Interviewer: What is the target?

Designer: It is a Mut7-C RNAse domain-containing protein from a Deltaproteobacteria bacterium. The site spans strands, loops and parts of helices, and the binder is a nanobody. All structures and outcomes here are computed, by assessing predicted interfaces, rather than measured.

Interviewer: The target sequence is: MARRFIVDSMLGKLAKWLRILGFDARCNRIFSIVQIAEWGREGFIVVTRNRRWGSQWPLVQLTPNDPMEQLRELVRFCGIGREEAAPLERCIQCNGELRQIPKEEARGAVPDFIYQTHALFHQCPGCGKIYWLGSHPGRIKERIRRELGWTF

The starting nanobody is: QVQLQESGGGLVQAGGSLRLSCAVSGSISGIYRVGWYRQAPGKQREFVASIRSDGKTYYRDSVKGRFTISRDNAKNTVYLQMNSLKPEDTAVYYCNADPNGGSLFDDGDDYWGQGTQVTVSS

Predicted complex (target, then binder):
Amino acid sequence: MARRFIVDSMLGKLAKWLRILGFDARCNRIFSIVQIAEWGREGFIVVTRNRRWGSQWPLVQLTPNDPMEQLRELVRFCGIGREEAAPLERCIQCNGELRQIPKEEARGAVPDFIYQTHALFHQCPGCGKIYWLGSHPGRIKERIRRELGWTF
Amino acid sequence: QVQLQESGGGLVQAGGSLRLSCAVSGSISGIYRVGWYRQAPGKQREFVASIRSDGKTYYRDSVKGRFTISRDNAKNTVYLQMNSLKPEDTAVYYCNADPNGGSLFDDGDDYWGQGTQVTVSS
């Protein structure tokens, strides 16, 4: 079972990172300890930088301002392994589950050079966004490898 | 870089109509997708509608049949025509531009406008 997160609405970039890695990551405001407990019973890990709520499970209190450092701290605290990550399974915009689509459905809907150089495309059925894995070495992949030890 | 300027929000009675505009800097034909999201007080931002560079449109179920997204390439503008408005449509509406599509792990973010308030009174 993939981990599921409630991410404090102030941590929107962290939520996007979690979705990139394939996790169910929902942005919410946190109003009370009772709400946190209810989310815990539903199987969510609750993530915030706010010190008001303490740090008792299922709440993870993060200290860094930088989203990649936030992700590193969360992954290490929860013991999340590379094998739990599943890129191309979650929509960055909608948090919905993506579905693989035939390459032909991406024609005209992605840049031509992407269509010509990629075989696998996924689409959010809710908002229609089409996704593919970046193929070139990039600052983001290198930072994930350096910070988490994960290769994609 | 892409800059977005929203307009067309306001106060309207239930059952009324508004048309939102999102002016996009540069050529809109080079932008993979432009869309509208909305956020009511105390709620998560939610998808409303989008239009892709190939002309395909997508809608949140609760607005299908009432809202229409369109684009005018000559004016570099995306429109959201909102008909049969309901009080639950009250929110700040944000334009979003995605110039690169969905390449995971590449640099670059989506672009967002500042938002325009839509208020639907009963």
């Amino acid at each position: 079972m993939a981990r599921r997160f409630i991410v404090d609405s102030m941590l929107g970039k962290l939520a996007k990172w979690l979705r990139i890695l394939g996790f169910d990551a929902r942005c919410n405001r946190i109003f009370s300890i009772v709400q946190i407990a209810e989310w815990g019973r539903e199987g969510f890990i609750v993530v915030t930088r706010n010190r008001r709520w303490g740090s008792q499970w299922p709440l993870v209190q993060l200290t860094p301002n930088d989203p990649m450092e936030q992700l590193r701290e969360l992954v290490r605290f929860c013991g999340i392994g590379r094998e739990e990550a599943a890129p191309l399974e979650r929509c960055i915009q909608c948090n919905g589950e993506l579905r693989q689509i035939p390459k032909e459905e991406a024609r005209g809907a992605v840049p031509d050079f992407i269509y010509q150089t990629h075989a696998l495309f996924h689409q959010c059925p809710g908002c229609g966004k089409i996704y593919w894995l970046g193929s070139h070495p990039g600052r983001i992949k290198e930072r994930i490898r350096r910070e988490l030890g994960w290769t994609f | 870089q892409v800059q977005l300027q929203e307009s067309g929000g306001g106060l309207v009675q239930a059952g009324g109509s508004l048309r939102l505009s999102c002016a996009v800097s540069g050529s809109i034909s080079g932008i993979y997708r432009v869309g509208w999201y909305r956020q009511a007080p105390g709620k998560q931002r939610e998808f409303v509608a989008s239009i892709r560079s190939d002309g395909k449109t997508y809608y949140r179920d609760s607005v299908k049949g009432r809202f229409t997204i369109s684009r005018d390439n000559a004016k570099n503008t995306v429109y959201l025509q909102m008909n049969s408005l309901k009080p639950e449509d009250t929110a700040v509406y944000y334009c979003n531009a995605d110039p690169n599509g969905g390449s995971l792990f590449d640099d670059g973010d989506d672009y967002w406008g500042q938002g325009t308030q839509v208020t639907v009174s009963s």

With each chain numbered sequentially, not by an antibody scheme, what does D54L in the binder's CDR2 loop do?

Designer: It ranks lower than the parent sequence, meaning the best design so far. Aspartate rests against target G108 and A109, while leucine keeps only G108. Binder Y32 also moves its hydrogen bond from the backbone of target I130 to that of A109.

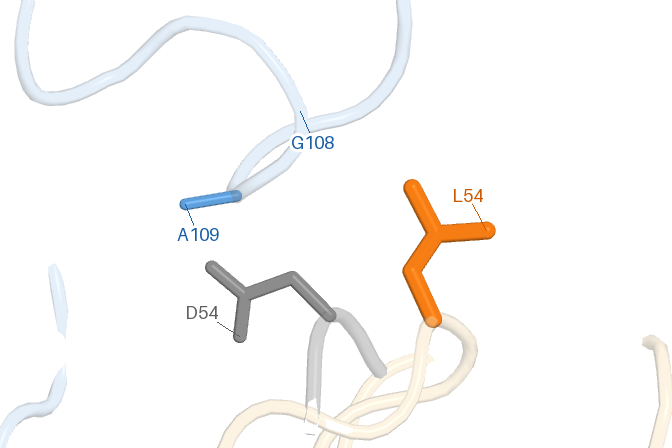
D54L beside target G108 and A109, with the old side chain gray, the new one orange and target residues blue. The close-ups each come from a single predicted structure, whose polar contacts are dashed; the text goes by what most predictions agree on, which may be fewer bonds.

Interviewer: What about G101I with F105W, both in CDR3?

Designer: The ranking hardly moves, so neither is kept. Isoleucine reaches target P111, and tryptophan retains most of phenylalanine's largely hydrophobic surroundings, including target I20, L133 and I140. Binder Y32 loses its contacts, however, so gains and losses may cancel.

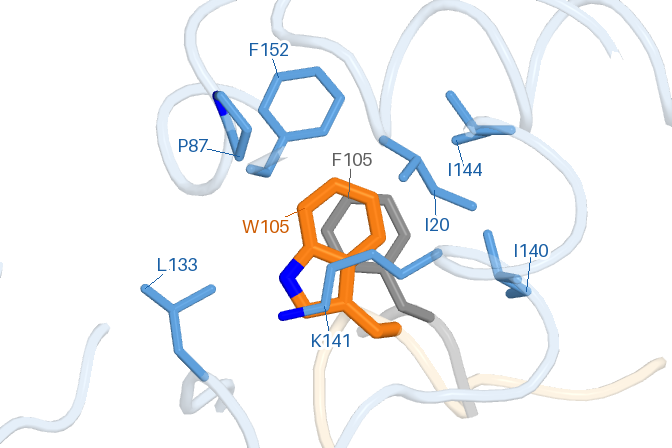
F105W among target I20, P87, L133, I140, K141, I144 and F152.

Interviewer: And G102L, in the same loop?

Designer: That is expected to hurt. Glycine forms backbone hydrogen bonds with target I130 and W132, much as neighboring strands do. The leucine variant cannot be placed reliably, so crowding is only a possible explanation.

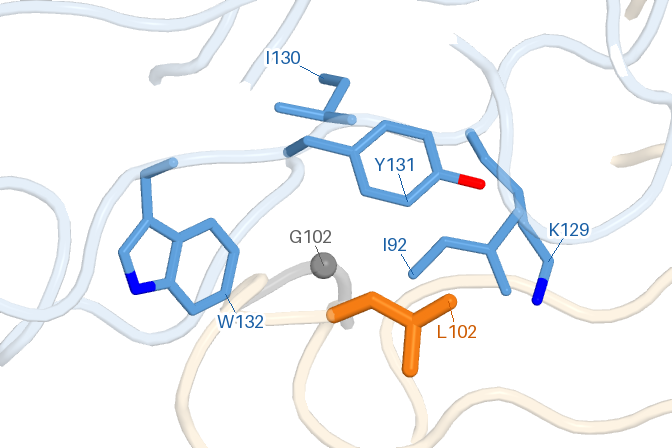
G102L with target I92, K129, I130, Y131 and W132.

Interviewer: How does R33E in CDR1 fare?

Designer: It brings a large predicted loss. Arginine hydrogen-bonds to the backbone of target C127 and lies against target K129, despite their shared positive charge. Glutamate might seem a natural partner for lysine, but no dependable pose emerges. I infer that opposite charge alone is not enough here.

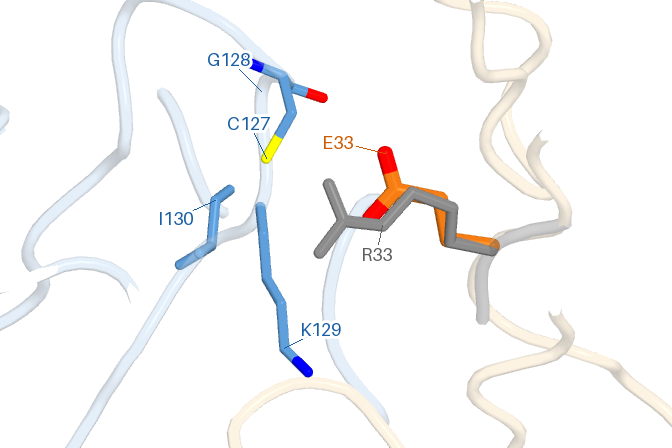
R33E laid onto the earlier design's pose, with target C127, G128, K129 and I130.

Interviewer: What happens with G102D?

Designer: It ranks about level and is not adopted. Aspartate preserves glycine's backbone bonds, adds a salt bridge to target K129 and touches target Y131, while contacts elsewhere come and go. So this position can apparently accept a side chain, depending on its kind.

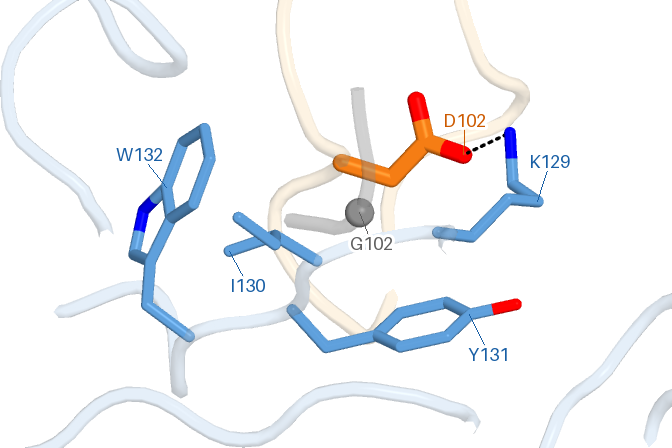
G102D alongside target K129, I130, Y131 and W132.

Interviewer: And Y32L in CDR1?

Designer: This is a predicted gain, and it becomes the parent sequence. Tyrosine touches target A109 and V110 and hydrogen-bonds to the I130 backbone. Leucine gives up that bond and settles against target V110 and P111. A smaller aliphatic group probably fits this nonpolar loop better.

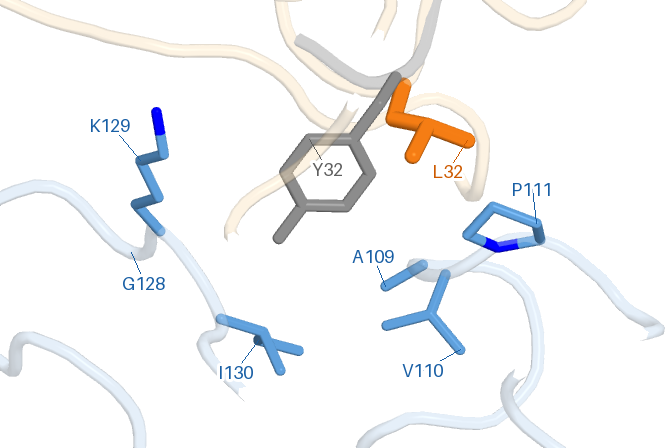
Y32L near target A109 to P111 and G128 to I130.

Interviewer: What does S103G do in CDR3?

Designer: It makes no clear difference, and serine stays. Glycine loses the hydrogen bond and most of the contact with target W132, and binder L104 comes off target L133. Those interactions seem to add little on balance.

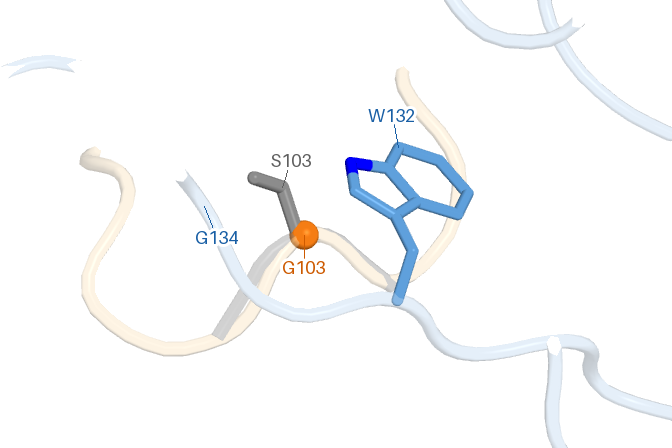
S103G next to target W132 and G134.

Interviewer: This round pairs K56H in CDR2 with F105K. What follows?

Designer: The pair is predicted to destabilize the complex. Neither residue at position 56 makes steady contact. Lysine at 105 only grazes the target, leaving the hydrophobic pocket that phenylalanine fills, and binder L104 loses target P87 and I92. The cost of burying a charge is the likely cause, though F105K is not tested alone.

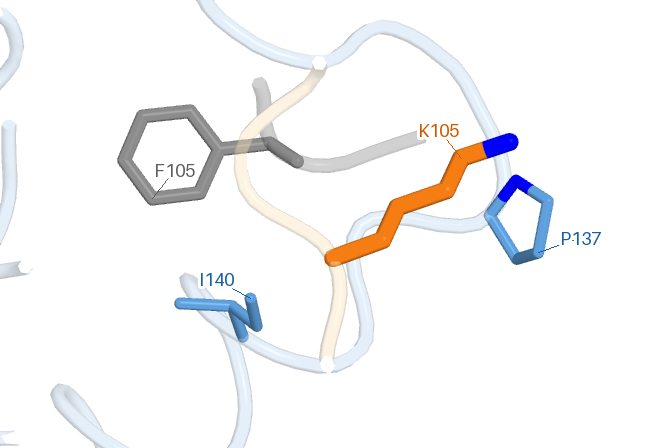
F105K with target P137 and I140, the old binder laid onto the new pose.

Interviewer: How about R33Y?

Designer: It ranks higher and is carried forward. Tyrosine lies against target G128 and K129, keeping contact with the lysine without arginine's like charge. Elsewhere, binder D107 gains a salt bridge to target R139, while binder D110 loses one to target K129. Given the glutamate result, a large neutral side chain seems to suit this spot.

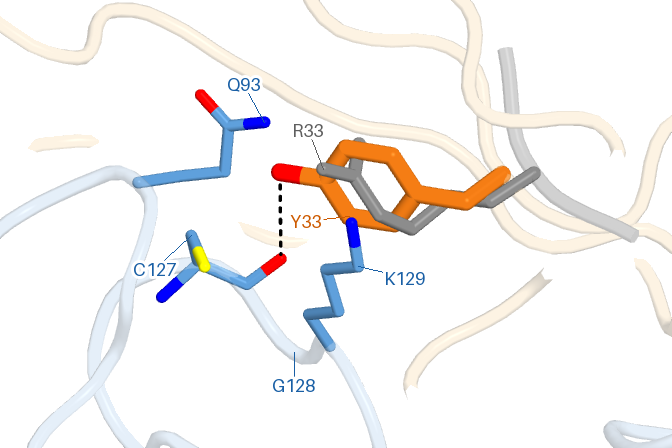
R33Y with target Q93, C127, G128 and K129.

Interviewer: What comes of N96H with S103N, both in CDR3?

Designer: Together they give a predicted loss. Histidine makes fuller contact with target Q93. Asparagine at 103 hydrogen-bonds to the backbone of target G134, where serine bonds to target W132, and binder L104 loses its own backbone bond to G134. The two may compete, but the substitutions' effects cannot be separated.

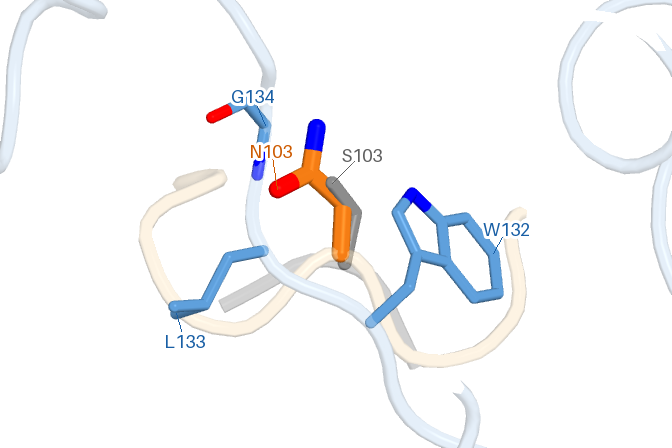
S103N beside target W132, L133 and G134.

Interviewer: And Y58F in CDR2?

Designer: This variant is expected to be a weaker binder. The ring still meets target C127 and G128, but without the hydroxyl it cannot hydrogen-bond to target Q123. Binder S53 also loses its bond to target G108, and either loss could contribute.

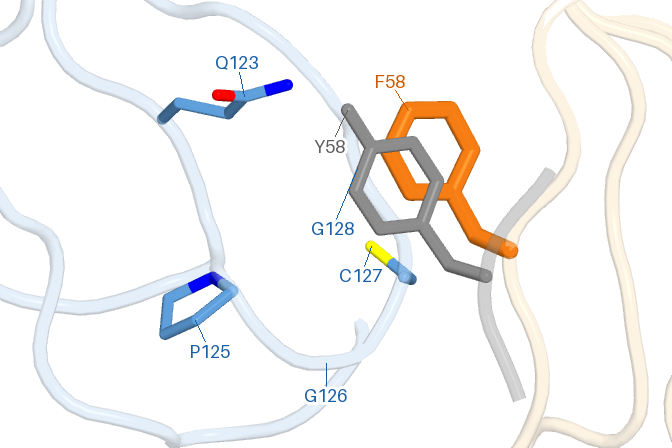
Y58F with target Q123 and P125 to G128.

Interviewer: What about V34I in CDR1 with S53G in CDR2?

Designer: They are expected to help, and both enter the parent sequence. Position 34 has no steady target contact before or after. Glycine gives up serine's bond to target G108, but binder D54 now meets G108 and bonds to it backbone to backbone, while binder R52 reaches target A109. Glycine may let the loop settle closer, though isoleucine could contribute indirectly.

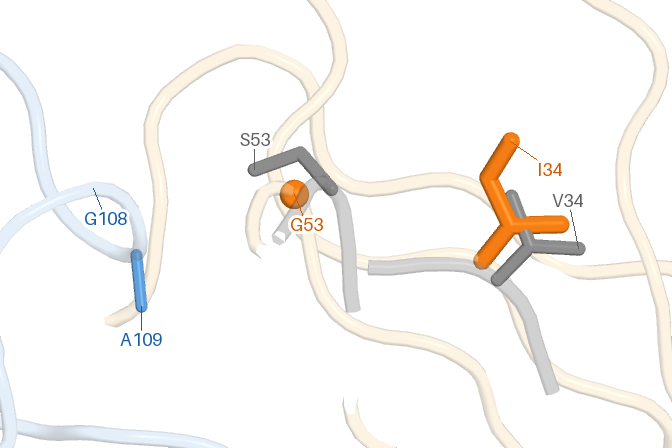
S53G and V34I, shown with target G108 and A109.

Interviewer: How does G53S do alongside N96D?

Designer: That combination ranks lower. Serine regains its bond to target G108, and binder D54 loses its hold there. Position 96 only brushes target Q93 either way. This fits a preference for glycine at 53, although the new charge at 96 may also matter.

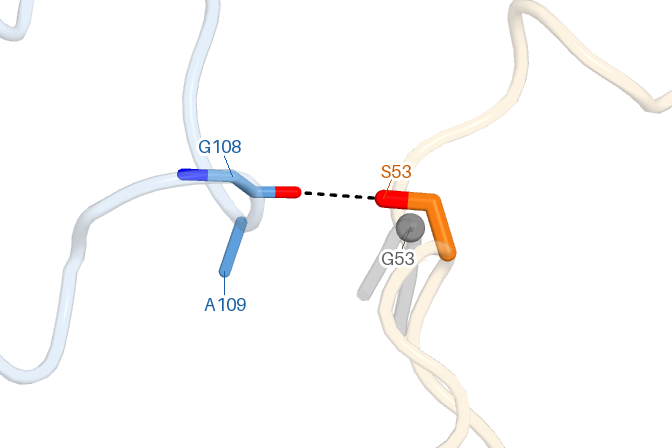
G53S near target G108 and A109.

Interviewer: What does S103G do in this parent sequence?

Designer: Again the prediction is essentially unchanged, and serine remains. The side-chain bond to target W132 disappears, as does binder L104's contact with target L133, echoing the earlier round.

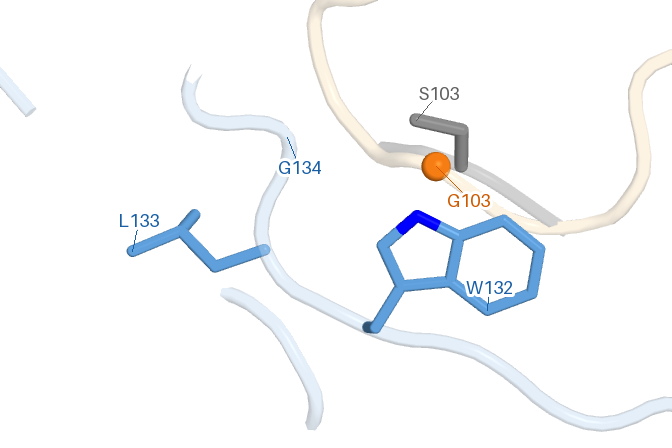
S103G with target W132, L133 and G134.

Interviewer: And Y58F in this parent sequence?

Designer: This time it ranks about the same, and tyrosine is retained. The hydroxyl's bond is lost again, but binder R52 leaves target E105, hydrogen-bonds to target Q123 and G128, and touches target I130. That rearrangement may compensate, suggesting that the hydroxyl's value depends on its neighbors.

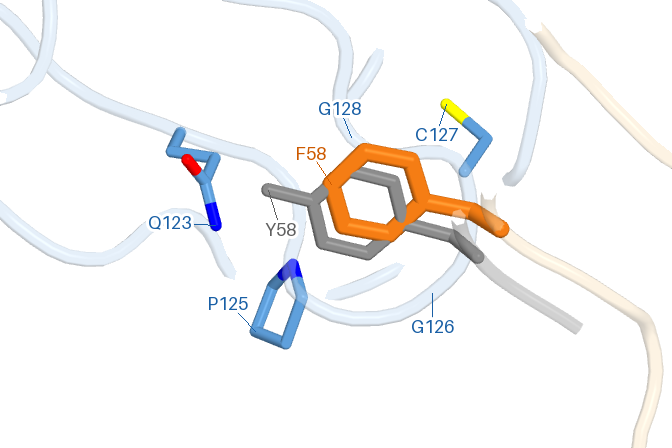
Y58F beside target Q123, P125, G126, C127 and G128.

Interviewer: What is the effect of G53H?

Designer: It is expected to hurt. Histidine gains contact with target A109, but binder L32 loses it. Binder R52 loses its bond to target E105, and binder Y33 trades contact with target C127 for a bond to target I130. The added ring plausibly displaces its neighbors.

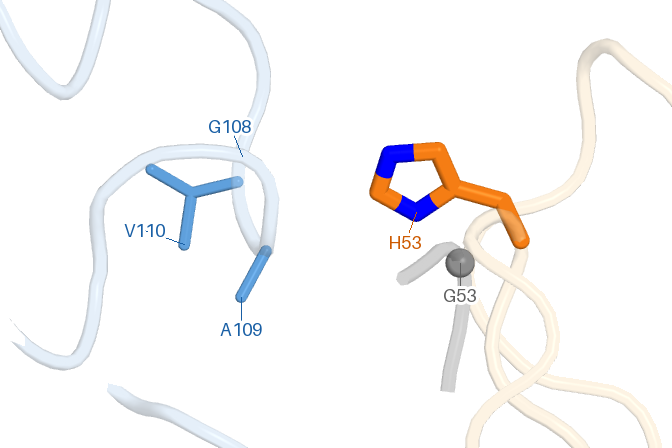
G53H with target G108, A109 and V110.

Interviewer: Which design comes out best overall?

Designer: The one carrying Y32L, R33Y, V34I and S53G. It ranks far higher than the start, and its interface is predicted with confidence.

Its sequence is: QVQLQESGGGLVQAGGSLRLSCAVSGSISGILYIGWYRQAPGKQREFVASIRGDGKTYYRDSVKGRFTISRDNAKNTVYLQMNSLKPEDTAVYYCNADPNGGSLFDDGDDYWGQGTQVTVSS

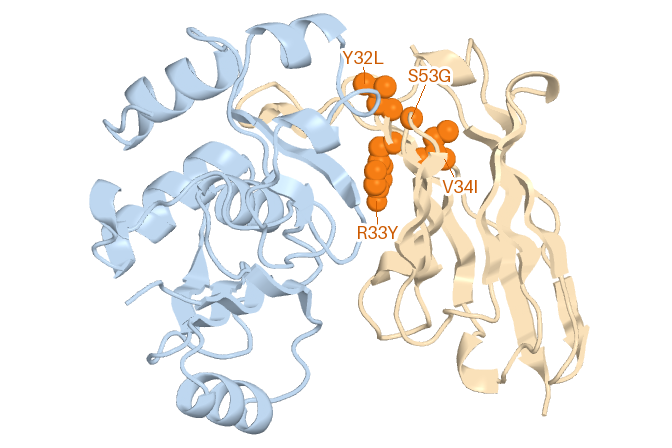
The whole final complex, target pale blue and binder pale orange, with side chains that differ from the start as orange spheres.

Interviewer: So what does this target want from a binder?

Designer: The predictions favor hydrophobic anchors in CDR3: L104 against target P87, L88, I92 and Y131, and an aromatic residue at 105 in the pocket around target I20, L133 and I140. Binder G102 and L104 supply backbone hydrogen bonds, and binder D98 pairs with target K129, though positions 98 and 104 are never varied.

In the other loops, they favor leucine at 32 against target V110 and P111, a neutral aromatic at 33 against target K129, and glycine at 53, accompanied by isoleucine at 34. The rings of binder F47 and Y58 cover the loop around target C127, with tyrosine the safer choice at 58.

They argue against glutamate at 33, leucine at 54 or 102, histidine at 53, and probably lysine at 105. A new contact is best judged by what it costs the neighboring residues.